The target is a DUF2642 domain-containing protein from Paenibacillaceae, possibly one domain of a longer chain. The binder is a nanobody.

Target sequence: MKTSAEIDLLQLKMAVTLQHEVVVKLFTGDMMTGIPKWNKNPKGVQIRTVEGAVWVLLEEIEHVTRIIPFKS

Starting nanobody: QVQLVESGGALVQPGGSLRLSCAASGFTSSISIMRWYRQAPGKEREWVAGIFVRNGRTSYEDSVKGRFTISRDDARNTVYLQMNSLKPEDTAVYYCAALILLGRYGGGFREYWGQGTQVTVSS

Co-folded model of the target and the binder:
Amino acid sequence: MKTSAEIDLLQLKMAVTLQHEVVVKLFTGDMMTGIPKWNKNPKGVQIRTVEGAVWVLLEEIEHVTRIIPFKS
Amino acid sequence: QVQLVESGGALVQPGGSLRLSCAASGFTSSISIMRWYRQAPGKEREWVAGIFVRNGRTSYEDSVKGRFTISRDDARNTVYLQMNSLKPEDTAVYYCAALILLGRYGGGFREYWGQGTQVTVSS
Repeated sequence: MKTSAEIDLLQLKMAVTLQHEVVVKLFTGDMMTGIPKWNKNPKGVQIRTVEGAVWVLLEEIEHVTRIIPFKS
Repeated sequence: QVQLVESGGALVQPGGSLRLSCAASGFTSSISIMRWYRQAPGKEREWVAGIFVRNGRTSYEDSVKGRFTISRDDARNTVYLQMNSLKPEDTAVYYCAALILLGRYGGGFREYWGQGTQVTVSS
């Protein structure tokens, strides 16, 4: 059985590959929405939002929801 | 005017300790996350430690876990980095950064940087 953290990481990996947006909830309660991108430091992920890109640590993330485009 | 001012950088012997401070002033929005970064000569800036302002949750780069402690004084809007068991490879300019997350609106943010403070661990 996969842990919550393993499920969230899988969601991020899929979102990077498929260029889906994610909603990332941090342990602060703050949320951000954007398209994730990996960078050099494997401890975090860049979230490309409408305001710009912000780097967050994977361990700061409480939950990841992937936004899947509606199929037409 | 928004300012982050680092202080406490010094020359120390291997095994020694230092406490860095980062004083934040002029902020009108709540800071969400305070972080320390460092940049050694000829290297890219790297993340060292972070603290969530509201709940105090901390995080650390693996190479500093158990040696460095990030903490915050809520009343003074000041973040500290206690550095113990210092090694020559800890030599760098240490930068404080503040990240303001503008809620759930769609990911607005602002990121502010200090000027840095030099830490040198002599061999």

The site spans the target's strands, loops and a helical segment. It mixes hydrophobic residues (L26, F27, M32, W55) with acidic ones (D30, E51, E59, E60).

Numbering runs sequentially along each chain, without an antibody scheme. All structures and binding effects here are computed, and nothing has been measured. Each step mutates the current lead, the best design so far, and is compared with it.

## Step 1: S59M, F109M

Together, S59M and F109M are predicted to stabilize the complex, and both are kept. The starting nanobody has no reliable placement, but this variant does. In CDR2, M59 rests against target E59 and E60. In CDR3, M109 meets target L26 and M32, hydrophobic partners suited to methionine, while its backbone hydrogen-bonds to target T49.

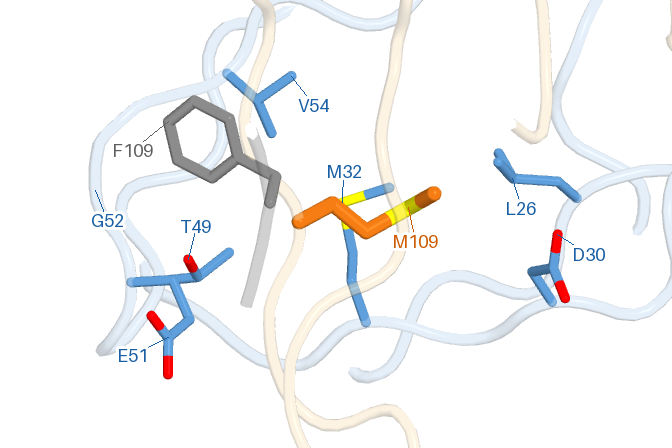
F109M, with the old side chain gray, the new one orange, and target residues, including L26, M32 and T49, blue. Dashes in these pictures mark polar contacts in a single prediction; only those that persist from model to model count as bonds in the text.

## Step 2: I33Y, R35Y, F52I

I33Y, R35Y and F52I are predicted to destabilize the complex greatly. In the current lead, I33 (CDR1) and F52 (CDR2) both contact target T28 and E60, while R35 forms a salt bridge with target E60 and hydrogen-bonds to the target's W55 backbone. Tyrosine cannot supply that charge, and the variant has no dependable binding mode.

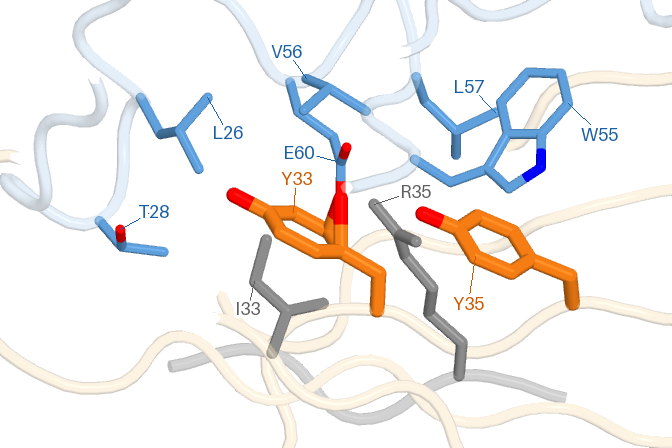
I33Y and R35Y near target T28, W55 and E60.

## Step 3: I100V, G106R, G107R

The CDR3 mutations I100V, G106R and G107R are predicted to stabilize the complex and carry forward. The contacts do not explain why. Position 100 still lacks a lasting partner, 106 only grazes the target, and 107 retains its main-chain hydrogen bond with target T33.

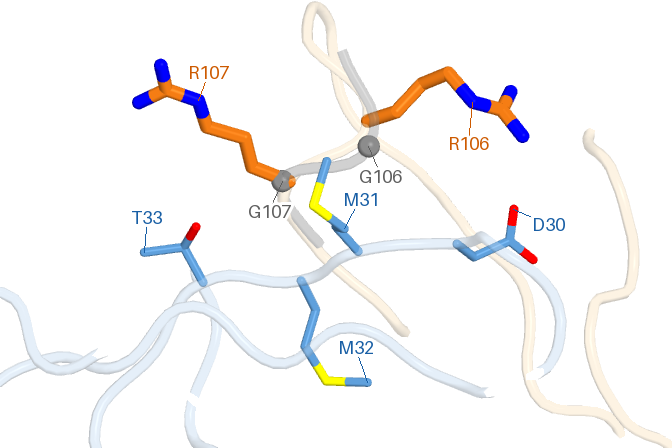
G106R and G107R beside target D30 through T33.

## Step 4: R35W, F52H, E111V

With R35W, F52H and E111V, the prediction is a strongly destabilized complex. The nanobody can no longer be placed reliably. Since E111 only skims the target, likelier causes are the loss of R35's salt bridge to target E60 and of F52's packing against target F27, T28 and E60.

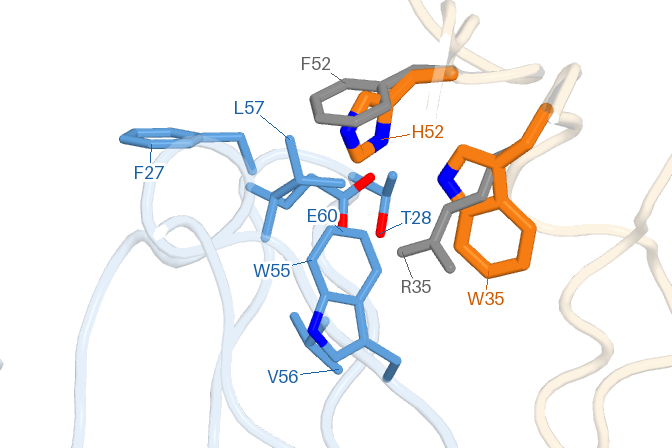
R35W and F52H overlaid on the earlier pose, near target F27, W55 and E60.

## Step 5: L102I

L102I is predicted to destabilize the complex, so leucine stays. Both isomers lie against target E51. Isoleucine branches closer to the backbone, but the contacts reveal no cause.

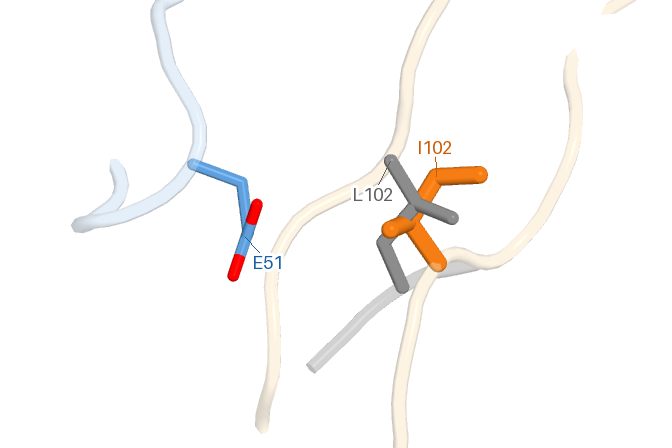
L102I beside target E51.

## Step 6: R104A

R104A is predicted to stabilize the complex and joins the current lead. Neither residue holds a target contact, but binder I33 regains packing against target T28, lost in step 3, and binder R107 reaches target V23. The benefit may be indirect, through the conformation of CDR3.

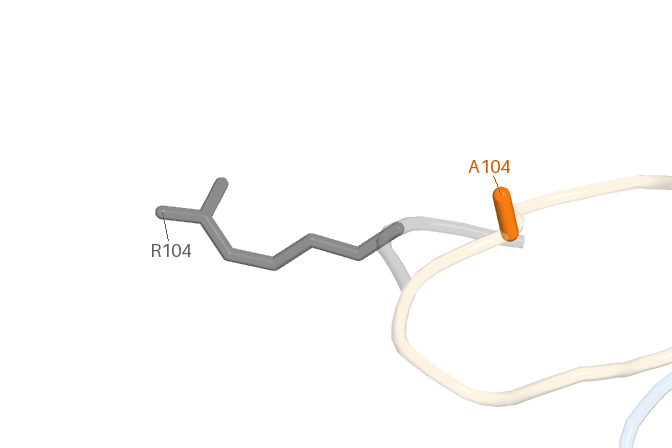
R104A, with the old binder overlaid on the new pose and no target residue near enough to draw.

## Step 7: G103S

For G103S, the prediction is a more stable complex, and serine is retained. It brushes target E51, where glycine has no steady contact, while binder M109 loses its packing against target V54. Serine may help by restricting the loop's flexibility.

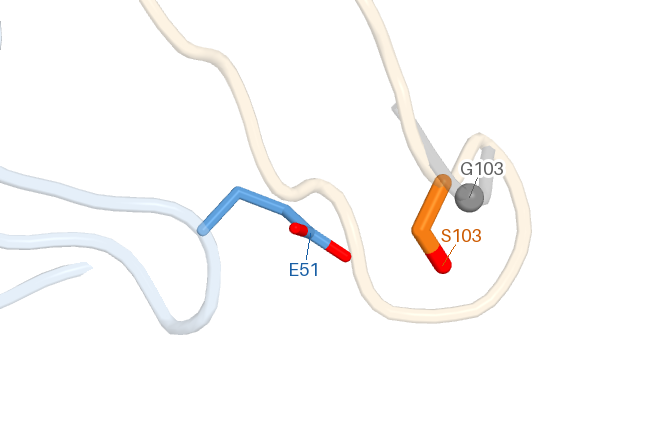
G103S near target E51.

## Step 8: L102I

Now beside S103 and A104, L102I is predicted to leave stability essentially unchanged, and it is not adopted. Either side chain again contacts target E51. Comparison with step 5 suggests that a mutation's cost can depend on its neighbors.

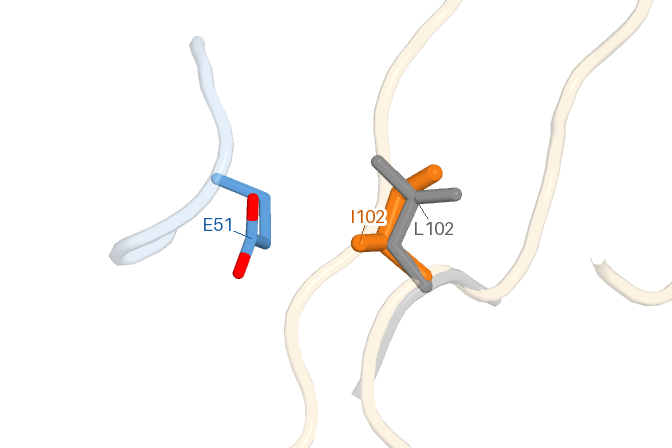
L102I and target E51.

## Step 9: I33P, L101I, R106I

Combining I33P, L101I and R106I is predicted to destabilize the complex severely. The new isoleucines preserve contacts with target D30 and V50, but proline gives up I33's packing against target T28 and E60. Binder R110 also loses a salt bridge to target E51. New contacts from binder F52 and R54 apparently cannot compensate.

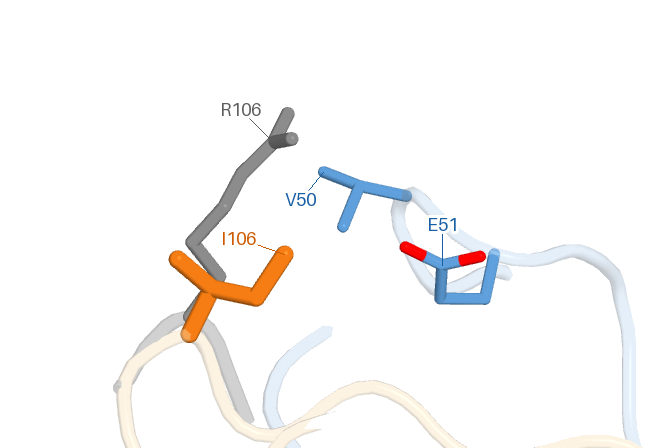
R106I near target V50 and E51.

## Step 10: I33K, M59H

I33K with M59H brings a large predicted destabilization. K33 gains a salt bridge to target E60 but leaves T28, while H59 trades target E60 for L57. Despite some CDR3 gains, binder S32, F52 and L101 lose contacts with target T28, F27 and D30, respectively. Loosening this stretch may outweigh the added charge pair.

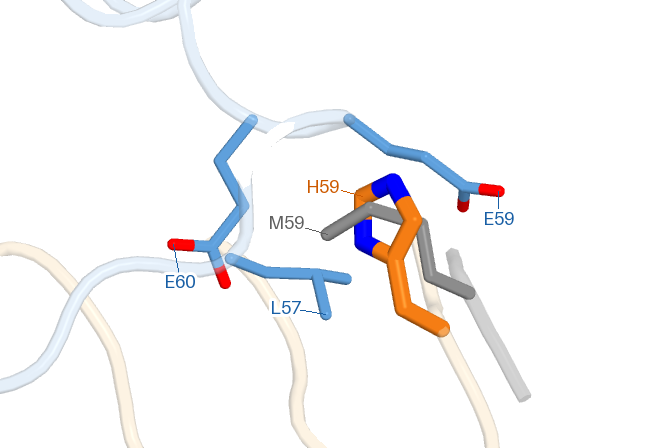
M59H beside target L57, E59 and E60.

## Step 11: R54K, R106S, R107P

R54K, R106S and R107P are predicted to destabilize the complex sharply. Although still positive, K54 lacks arginine's salt bridge to target D30 and hydrogen bond to the target's T28 backbone. P107, which has no amide hydrogen, loses the main-chain bond with target T33 and most nearby packing. Binder M109 and R110 also lose polar contacts, so no single cause stands out.

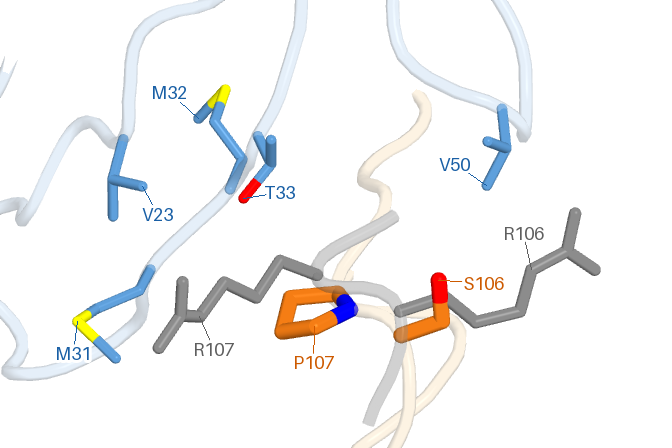
R106S and R107P with target V23, M31 through T33, and V50.

## Step 12: R107G, G108D

The pair R107G and G108D is predicted to destabilize the complex greatly. Glycine keeps the backbone bond with target T33 but sheds arginine's packing against target V23 and M31 through T33. D108 puts a negative charge beside target E51, which loses its bonds to binder R110. Lost packing and repulsion may both contribute.

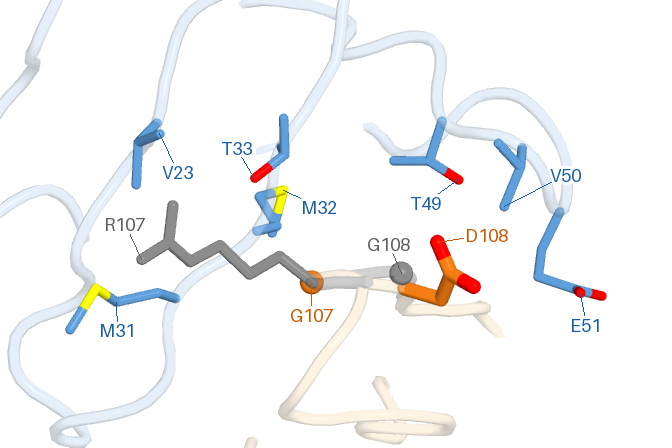
R107G and G108D near target V23, T33 and E51.

## Step 13: R35E, F52L, R57G

For R35E, F52L and R57G, the predicted destabilization is large, and no credible binding mode remains. E35 reverses the charge that pairs with target E60, while the other mutations shrink two side chains resting on target F27. Either change could undermine the interface.

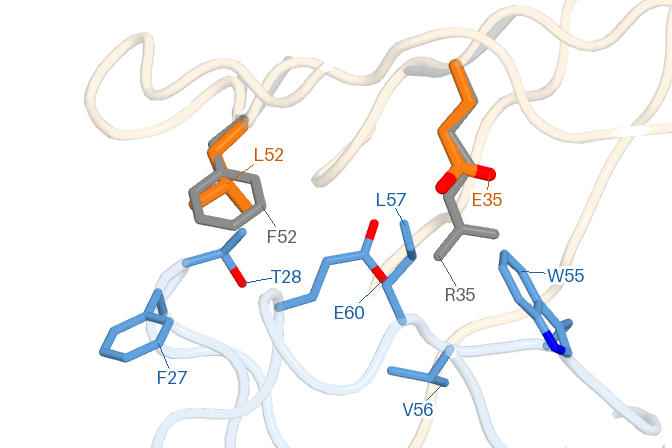
R35E and F52L overlaid on the earlier pose, near target F27, W55 and E60.

## Step 14: S32N

On its own, S32N is predicted to destabilize the complex. This CDR1 serine hydrogen-bonds to target T28 and D30, whereas asparagine keeps only the D30 bond. The compact hydroxyl probably fits between the two partners better than the longer amide.

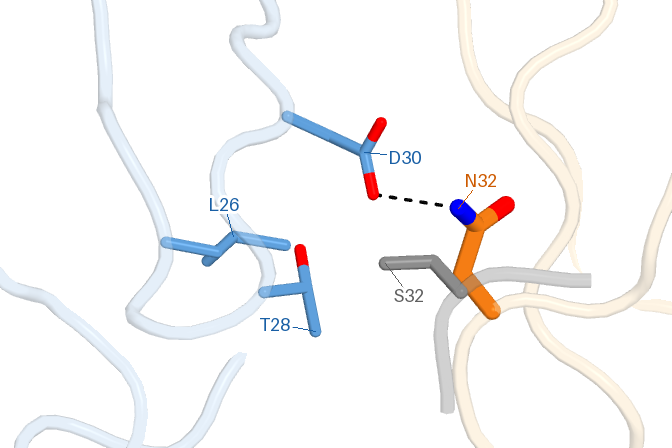
S32N beside target L26, T28 and D30.

## Step 15: S29F, N55D, G108T

S29F, N55D and G108T are predicted to stabilize the complex, and all enter the current lead. T108 nestles against target E51 and hydrogen-bonds to it, binder R106 gains a salt bridge to the same glutamate, and binder W47 reaches target K43. These gains seem to outweigh hydrogen bonds lost by binder S32 and R54. F29 and D55 make no lasting contacts, though indirect contributions remain possible.

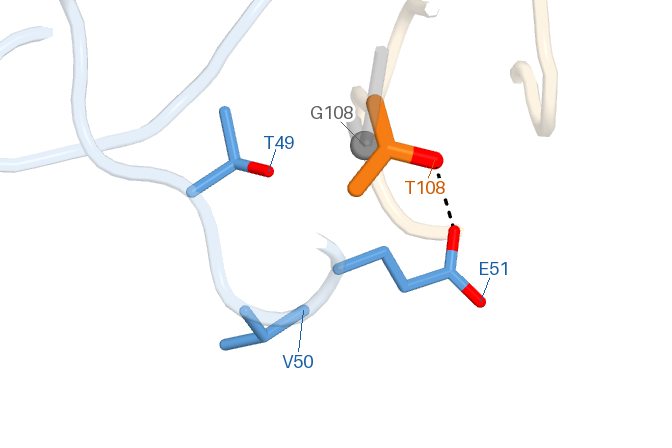
G108T near target T49, V50 and E51.

## Step 16: L102V, T108N

Introducing L102V and T108N is predicted to destabilize the complex strongly. N108 preserves threonine's contacts with target E51, but the shorter V102 hardly reaches that residue, and binder R106 loses its packing and salt bridge there. The whole cluster around this glutamate appears to matter.

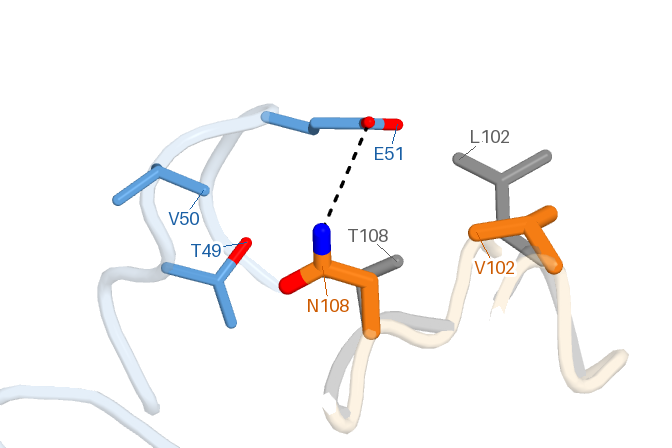
L102V and T108N near target T49, V50 and E51.

## Step 17: F52L, R107I

F52L and R107I together are predicted to destabilize the complex. L52 holds target F27 but loses T28 and E60, while I107 keeps the backbone bond with target T33 but loses V23. Despite gains elsewhere, the shorter side chains seem to cover the site less well.

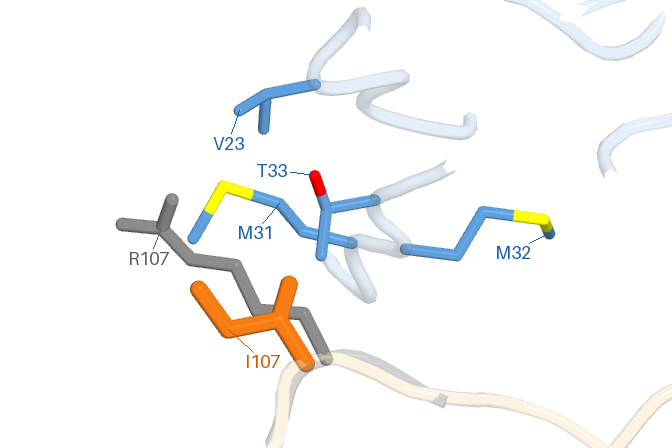
R107I with target V23 and M31 through T33.

## Step 18: I33S

I33S is predicted to destabilize the complex. Serine hydrogen-bonds to target E60 but surrenders isoleucine's packing against target T28 and E60. As with lysine in step 10, a new polar interaction seems a poor exchange for that fit.

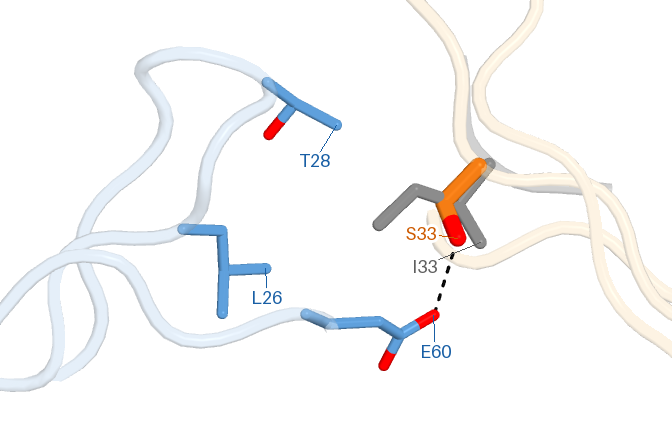
I33S beside target L26, T28 and E60.

## What this target wants

The best design comes from step 15 and is predicted to form a far more stable complex than the start. It carries S29F, N55D, S59M, I100V, G103S, R104A, G106R, G107R, G108T and F109M.

Final nanobody: QVQLVESGGALVQPGGSLRLSCAASGFTFSISIMRWYRQAPGKEREWVAGIFVRDGRTMYEDSVKGRFTISRDDARNTVYLQMNSLKPEDTAVYYCAALVLLSAYRRTMREYWGQGTQVTVSS

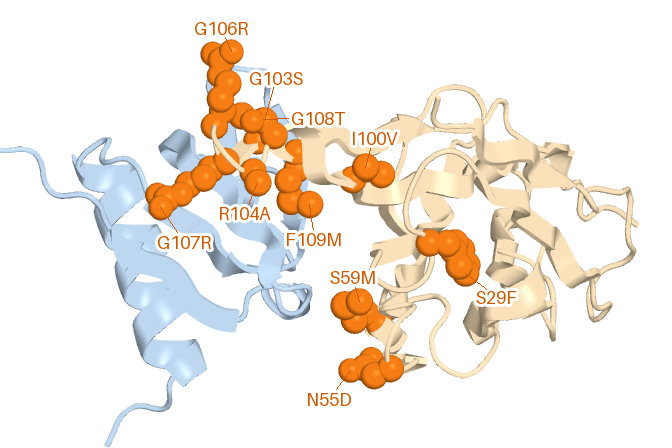
The final complex, with the target pale blue, the binder pale orange, and side chains that differ from the start as orange spheres.

Around target F27, T28 and E60, the predictions favor a binder with branched, hydrophobic I33, positive R35 and aromatic F52, with M59 alongside. Every variant replacing R35 loses its reliable placement, although each also changes F52. In the framework, binder E44 and D62 pair with target K40 and K43, and W47 covers target K43, W55 and L57; none of these three is varied.

In CDR3, the favored design sets hydrophobic M109 against target L26 and M32, and long R107 across target V23 and M31 through T33, with its backbone free to hydrogen-bond. It surrounds target E51 with a leucine at 102, a positive charge at 106 and a small hydrogen-bonding side chain at 108. Most of these preferences are inferred from combined mutations.

The predictions argue against acidic residues facing target E51 or E60, proline at binder positions 33 or 107, and giving up close packing for one extra polar bond.